Mutating a minibinder against an OsmC family peroxiredoxin

The target is an OsmC family peroxiredoxin from Chloroflexota.

Target sequence: MTGTFGGALEARGIPAGDGYLFSESVGELEKDNGTLVIKRVNVKYTLNVSAELQAEKEAAIQRAFDLHPGSCPVYKTVQTSIDISKELEIVET

Starting binder sequence: SNNGSVEVSVEKDKDGVRIRLSVRVPTSKDAARERRRLRRELRAARRELLREIERETGEPPSALVRAGVELMVQWGMTAVAIAEAIAH

Folding the sequences together gives this model.
Amino acid sequence: MTGTFGGALEARGIPAGDGYLFSESVGELEKDNGTLVIKRVNVKYTLNVSAELQAEKEAAIQRAFDLHPGSCPVYKTVQTSIDISKELEIVET
Amino acid sequence: SNNGSVEVSVEKDKDGVRIRLSVRVPTSKDAARERRRLRRELRAARRELLREIERETGEPPSALVRAGVELMVQWGMTAVAIAEAIAH
Repeated sequence: MTGTFGGALEARGIPAGDGYLFSESVGELEKDNGTLVIKRVNVKYTLNVSAELQAEKEAAIQRAFDLHPGSCPVYKTVQTSIDISKELEIVET
Repeated sequence: SNNGSVEVSVEKDKDGVRIRLSVRVPTSKDAARERRRLRRELRAARRELLREIERETGEPPSALVRAGVELMVQWGMTAVAIAEAIAH
């Protein structure tokens, strides 16, 4: 879906950049029967882009977001063991 | 030029250990060299994050932890790939 409310705040208070993408991945580790394991991994992408460029590249952006990491061998190996989530926020400049 | 970055951190909280990988990637056409640098930094960040996990926990990361870190690094590589698609 579309971005969060955070994008509206940034558009009001932050100068337009040259266009950049932020990625923040977080993993949560816990002890499980004496062994430290990773239980959850999530990523949030935040894309700063002009309205014109977003409209021009919308399909390519969404496809790249939707396909990754699905073809990654590591993802296929761990997807039943780790709680995995991802999200995309687009901030129009 | 626009400067990208790769940063890692490991911190304890009351429920366990939280690991973080943060990436900033420029999307402009003239930032291709910077995006290549970020890929190199992401490979280094994998090693750094694993070292920090071992340092914080006192033991080598398990196979599942190592796989989770690899997934996080691949998501950073995905950010670079998306930025390249936008730049194209």

All structures and binding effects described here are computed, not measured.

1. The variant p.Ser28Arg + p.Leu64Val + p.Met72Leu + p.Ala83Gly is predicted to be harmless but no better, so the starting design remains the baseline. In the binder's second helix, Leu72 covers target Ser25, Val26 and Val41 as methionine does, while the shorter Val64 loses target Ile82 and only grazes Val37. Binder positions 28 and 83 make little contact in either form.

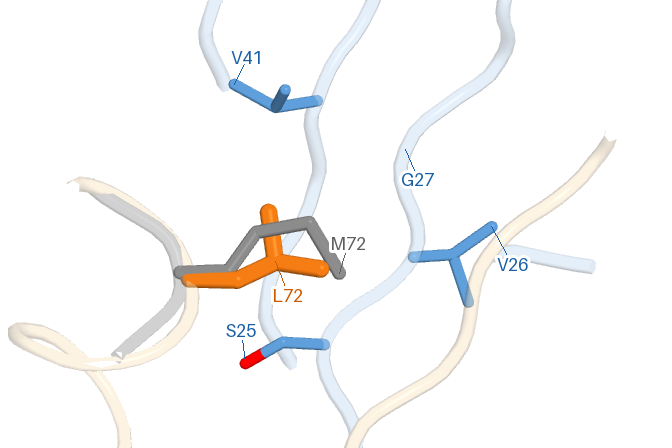
The mutation p.Met72Leu near target Ser25, Val26 and Val41, with the old side chain gray, the new one orange and target residues blue. Throughout, dashed lines are the polar contacts of just the one model drawn; the description keeps to bonds found in a majority of the models.

2. The combination p.Thr27Leu + p.Trp75Gly + p.Ile86Val + p.His88Asn is predicted to be helpful and becomes the baseline. In a binder loop, Leu27 gives up threonine's side-chain hydrogen bond to target Gly19, keeps the backbone one and reaches hydrophobic target Leu47. In the second helix, Gly75 loses tryptophan's packing against target Val41, Asn42, Val43, Pro69 and Ile84 but retains a backbone hydrogen bond to Tyr45. Binder positions 86 and 88 keep their partners. Better loop packing or relief of crowding could explain the gain, although no mutation is isolated.

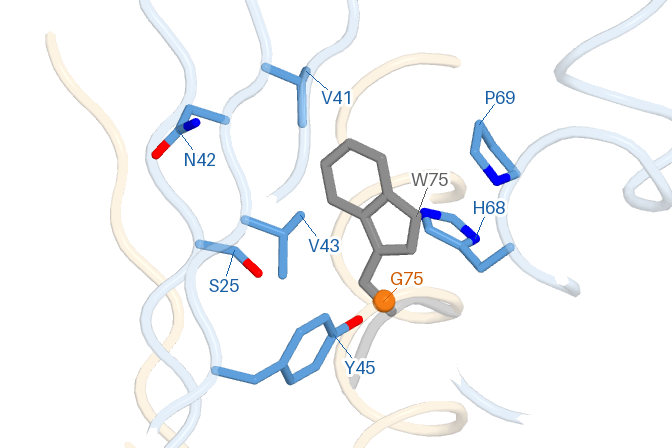
The mutation p.Trp75Gly among target Val41, Val43, Tyr45 and Pro69.

3. Together, p.Ile19Leu + p.Met72Gln + p.Ala83Val + p.Ala85Phe are predicted to be very harmful. In the baseline, binder Ile19 meets target Gly27 and Leu29, and binder Ala85 meets target Ala60. The variant cannot be placed reliably on the target, so no new contacts are available to explain the loss.

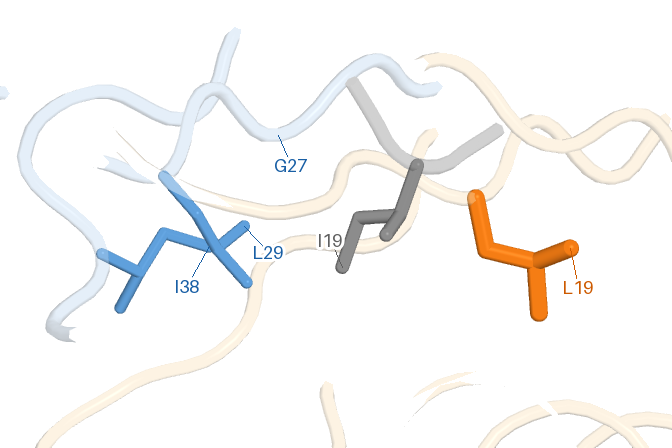
The mutation p.Ile19Leu, overlaid on the baseline pose, beside target Gly27, Leu29 and Ile38.

4. On its own, p.Ile19Glu is predicted to be harmless, leaving the baseline unchanged. This position in the binder's second strand keeps its backbone hydrogen bond to target Gly27 and its packing against Leu29, although binder Glu59 loses a salt bridge to target Lys31. Strand pairing relies on the backbone, which may explain why a charge is tolerated.

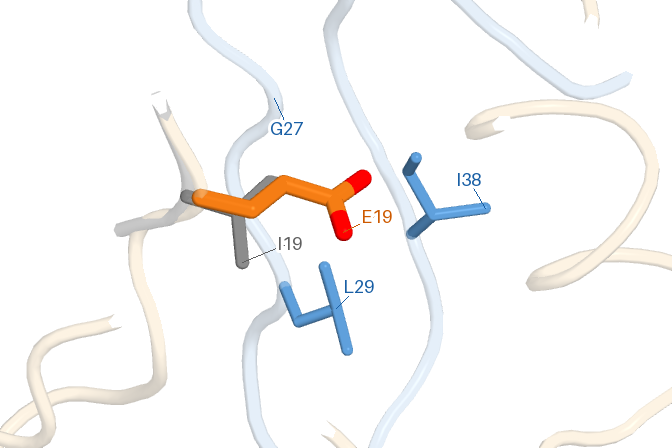
The mutation p.Ile19Glu beside target Gly27, Leu29 and Ile38.

5. The single mutation p.Gly76Leu is predicted to be helpful and is carried forward. Glycine at this site in the second helix has no steady target contact, whereas leucine lies across target Ser23, Glu24 and Ser25. The side chain probably fills unused space against the same target strand that pairs with the binder's strand. Leucine also suits a helix better than glycine does.

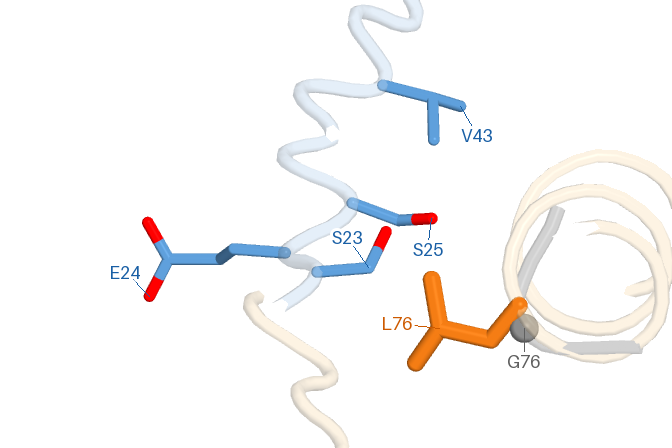
The mutation p.Gly76Leu with target Ser23, Glu24, Ser25 and Val43.

6. A harmful effect is predicted for p.Arg18Tyr + p.Lys29Gln + p.Leu64Tyr + p.Gly75Ala. On the binder strand, Tyr18 cannot keep arginine's salt bridge to target Glu28. In the second helix, Tyr64 leaves target Val78, Ser81 and Ile82 for Thr35, while Ala75 adds contact with target Val43. The lost charge pair and aliphatic packing are both plausible causes.

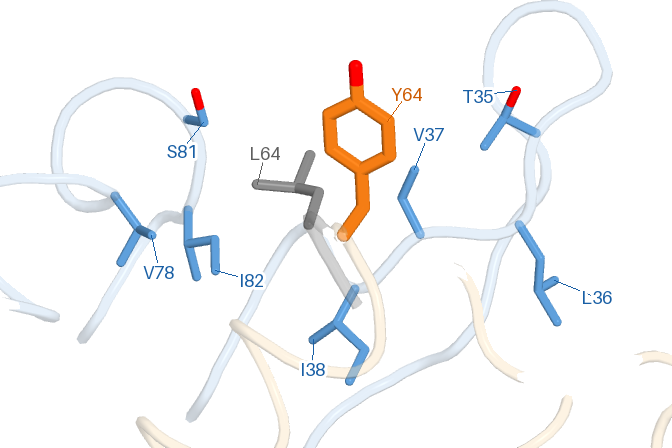
The mutation p.Leu64Tyr among target Thr35, Val37, Val78 and Ile82.

7. The set p.Ile19Tyr + p.Val25Asp + p.Ala67Leu + p.Leu71Ile is predicted to be harmful. Both mutated strand positions keep their backbone pairing, but binder Leu27 loses its backbone hydrogen bond to target Gly19. In the second helix, Leu67 and Ile71 both meet target Val78, and Ile71 loses target Cys72. Placing the charge of binder Asp25 near hydrophobic target Leu21 may unsettle the adjoining loop, though its share of the harm is unknown.

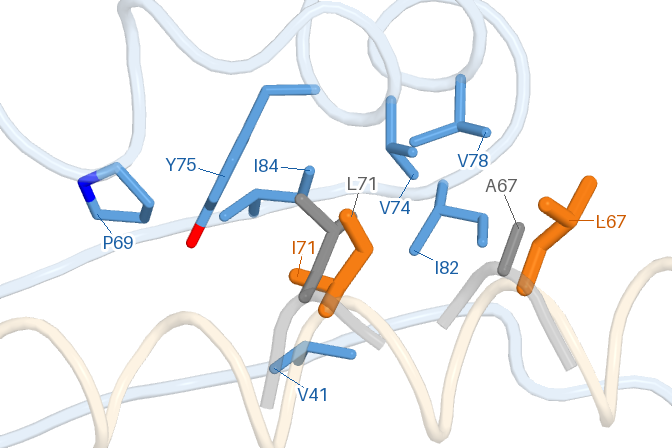
The mutations p.Leu71Ile + p.Ala67Leu near target Val74, Tyr75, Val78 and Ile84.

8. By itself, p.Ala79Val is predicted to be very harmful. Alanine in the second helix rests against target Tyr45, and valine also reaches target Leu21 and Ser23. However, binder Leu27 loses target Leu47, binder Leu71 loses target Cys72, and binder Met72 loses its hydrogen bond to target Ser25. The branched side chain probably acts as a wedge, gaining local contact at the expense of the wider fit.

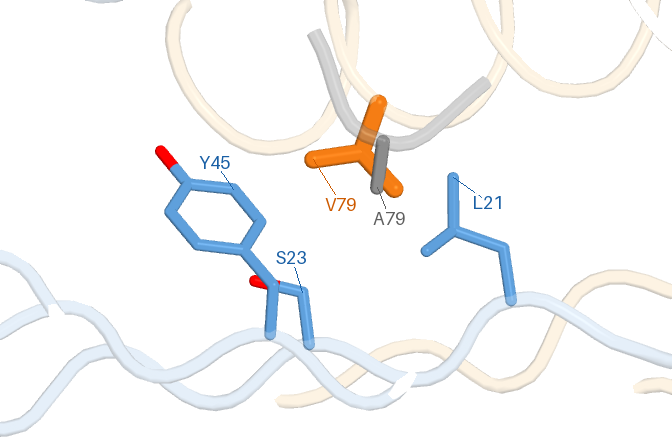
The mutation p.Ala79Val beside target Leu21, Ser23 and Tyr45.

9. The prediction for p.Leu21Val is neutral, and the baseline stands. Either residue at this binder strand position forms a backbone hydrogen bond with target Ser25, so the shorter side chain appears to sacrifice little.

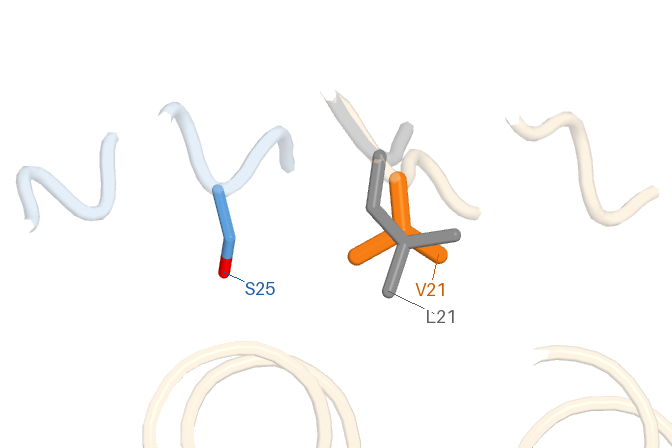
The binder mutation p.Leu21Val beside target Ser25.

10. Combining p.Asp15Asn + p.Ile19Phe + p.Arg37Glu + p.Thr78Leu is predicted to be harmful. On the binder strand, Phe19 still meets target Leu29, but binder Val17 and Val65 both lose that partner, perhaps displaced by the ring. In the second helix, Leu78 keeps target Tyr45 but lacks threonine's contact with His68. Binder positions 15 and 37 make little or no contact and seem less likely causes.

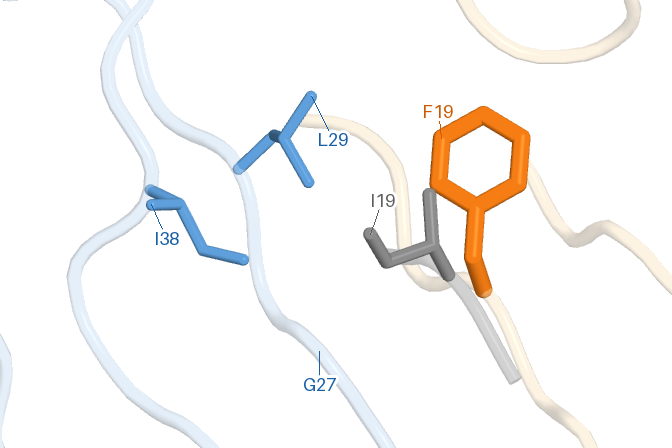
The mutation p.Ile19Phe with target Gly27, Leu29 and Ile38.

11. The variant p.Arg20Asn + p.Lys29Tyr + p.Ala67Tyr + p.Ala79Met is predicted to be strongly harmful. Asn20 on the binder strand forfeits a salt bridge to target Glu24. Binder Met79 spreads beyond target Tyr45 to Leu21, Ser23 and His68, while binder Leu27 loses target Leu47 and Val49. The resemblance to variant 8 suggests crowding at position 79, although the other mutations may contribute.

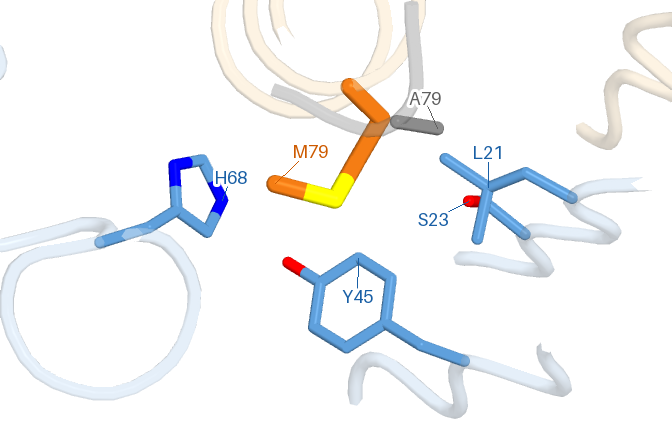
The mutation p.Ala79Met among target Leu21, Ser23, Tyr45 and His68.

12. For p.Lys29Arg + p.Gly68Ile + p.Leu71Ile + p.Ala85Leu, the predicted effect is very harmful. In the second helix, Ile68 presses against target Ile38, Val41 and Ile82, which glycine only brushes. Meanwhile, binder Ile71 lacks leucine's contacts with target Cys72 and Ile84, and binder Leu64 loses target Val37 and Val78. Bulk at 68 or altered branching at 71 may shift the helix.

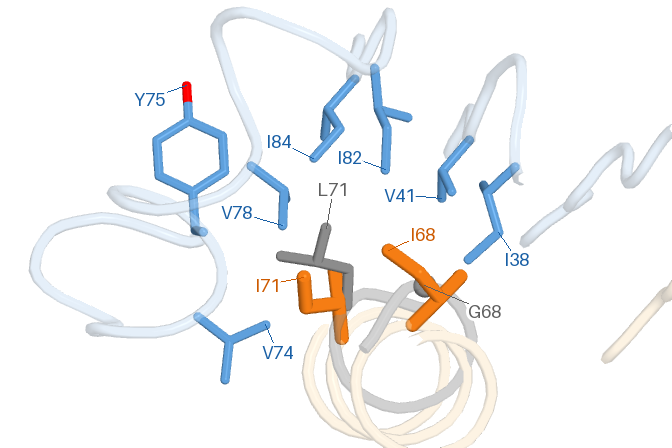
The mutations p.Leu71Ile + p.Gly68Ile near target Ile38, Val41, Tyr75 and Ile84.

13. The mutations p.Ile19Thr + p.Val25Glu + p.Leu27Phe + p.Glu70Val are jointly predicted to be very harmful. Binder Leu27 nestles against target Asp18, Gly19, Tyr20, Leu47 and Val49, whereas Phe27 makes only glancing contacts and loses the backbone hydrogen bond to Gly19. Binder Thr19 loses target Leu29, and binder Val70 keeps target Val74. The ring may not fit the loop's site, or an acidic binder residue 25 may disturb it, as suspected in variant 7.

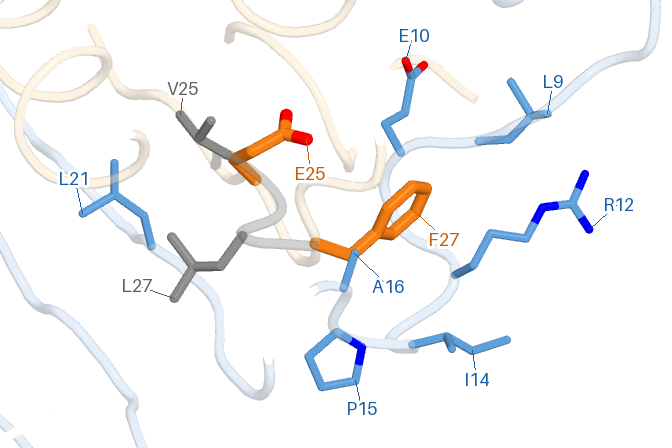
The mutations p.Leu27Phe + p.Val25Glu with target Leu9, Ile14 and Leu21.

14. The combination p.Arg24Gln + p.Leu71Val + p.Ala85Val + p.Val86Thr is predicted to be harmless, though it does not replace the baseline. Binder positions 24, 85 and 86 keep their partners. In the second helix, Val71 loses target Val74 and Tyr75 but retains Cys72 and Ile84. Both isoleucine variants at this position lose Cys72, which hints that this contact accompanies a well-seated helix.

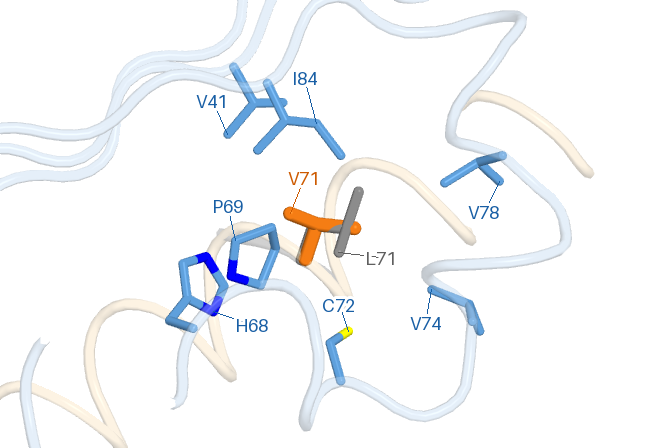
The mutation p.Leu71Val among target Cys72, Val74 and Ile84.

15. Introducing p.Arg24Met + p.Gln74Ser + p.Gly75Phe + p.Ile82Tyr is predicted to be harmful. In the second helix, Phe75 recovers much of the original tryptophan's packing, including target Val41, Val43 and Pro69. Yet binder Ser74 scarcely reaches target Cys72, and binder Tyr82 trades packing against target Tyr45 and Phe65 for a hydrogen bond to the Ala64 backbone. Binder Met24 gains contacts, but binder Leu27 loses target Leu47 and Val49. The added rings may prevent the helix from sitting closely.

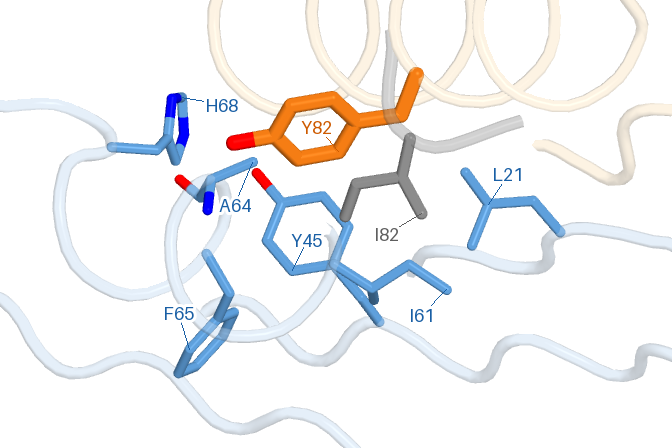
The binder mutation p.Ile82Tyr near target Leu21, Tyr45, Ala64 and Phe65.

16. Alone, p.Met72Pro is predicted to be harmful. Methionine in the second helix stretches over target Ser25, Val26, Gly27 and Val41. Proline keeps the backbone hydrogen bond to Ser25 but lies only against target Ile38 and Val41, and binder Leu64 loses target Ser81 and Ile82. Shorter reach and proline's tendency to distort helices are likely reasons.

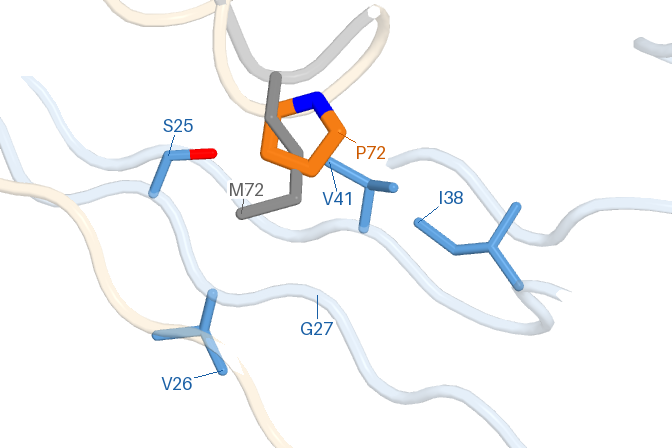
The mutation p.Met72Pro with target Ser25, Val26, Gly27, Ile38 and Val41.

17. The mutation p.Leu27Met is predicted to be harmless, with no gain over the baseline. In the binder loop, methionine preserves the backbone hydrogen bond to target Gly19 and the packing against Tyr20, Leu47 and Val49, losing only Asp18. A flexible hydrophobic chain appears able to stand in for leucine.

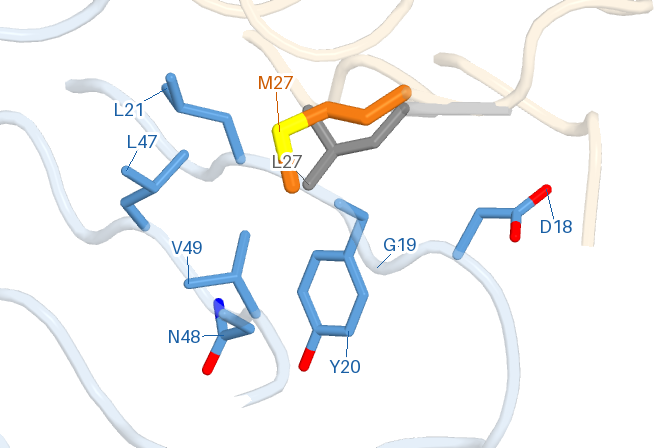
The mutation p.Leu27Met among target Gly19, Tyr20, Leu47 and Val49.

The best design overall is variant 5, which carries p.Thr27Leu + p.Trp75Gly + p.Gly76Leu + p.Ile86Val + p.His88Asn and is predicted to be far better than the starting binder.

Final binder sequence: SNNGSVEVSVEKDKDGVRIRLSVRVPLSKDAARERRRLRRELRAARRELLREIERETGEPPSALVRAGVELMVQGLMTAVAIAEAVAN

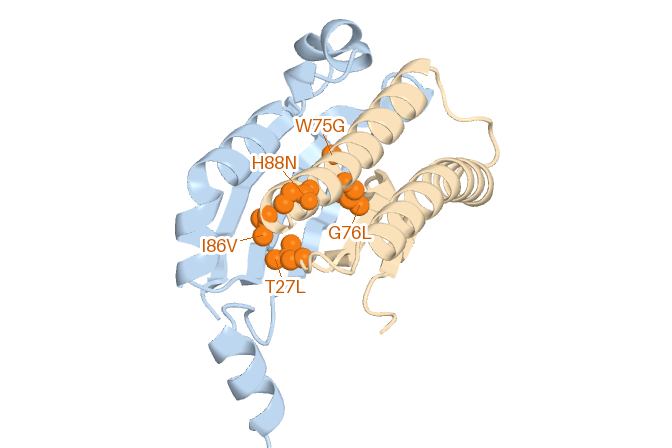
The final complex, with the target pale blue, the binder pale orange and side chains that differ from the start as orange spheres.

Against this target, the predictions favor a paired strand backed by a closely fitting helix. Binder positions 17, 19, 21, 23 and 25 form backbone hydrogen bonds with target Leu29, Gly27, Ser25, Ser23 and Leu21, and binder Arg18 and Arg20 add salt bridges to target Glu28 and Glu24. Just beyond the strand, leucine or methionine at binder position 27 reaches target Leu47 and Val49.

Along the binder helix, the clearest predicted preferences are leucine at 76 and a small alanine at 79, each supported by a single mutation. The favored design also has aliphatic side chains at 64, 71 and 82 against largely hydrophobic target patches, methionine at 72 across the target strand, and glycine at 68 and 75.

The predictions argue against enlarging binder position 79 or placing proline at 72. With less certainty, because the mutations come in groups, they also disfavor bulk at 68 and 75, aromatic rings at 19, 27, 64 and 82, isoleucine at 71, acidic residues at 25 and removal of Arg18 or Arg20. A larger side chain appears useful only where it fills free space without displacing the helix or the loop.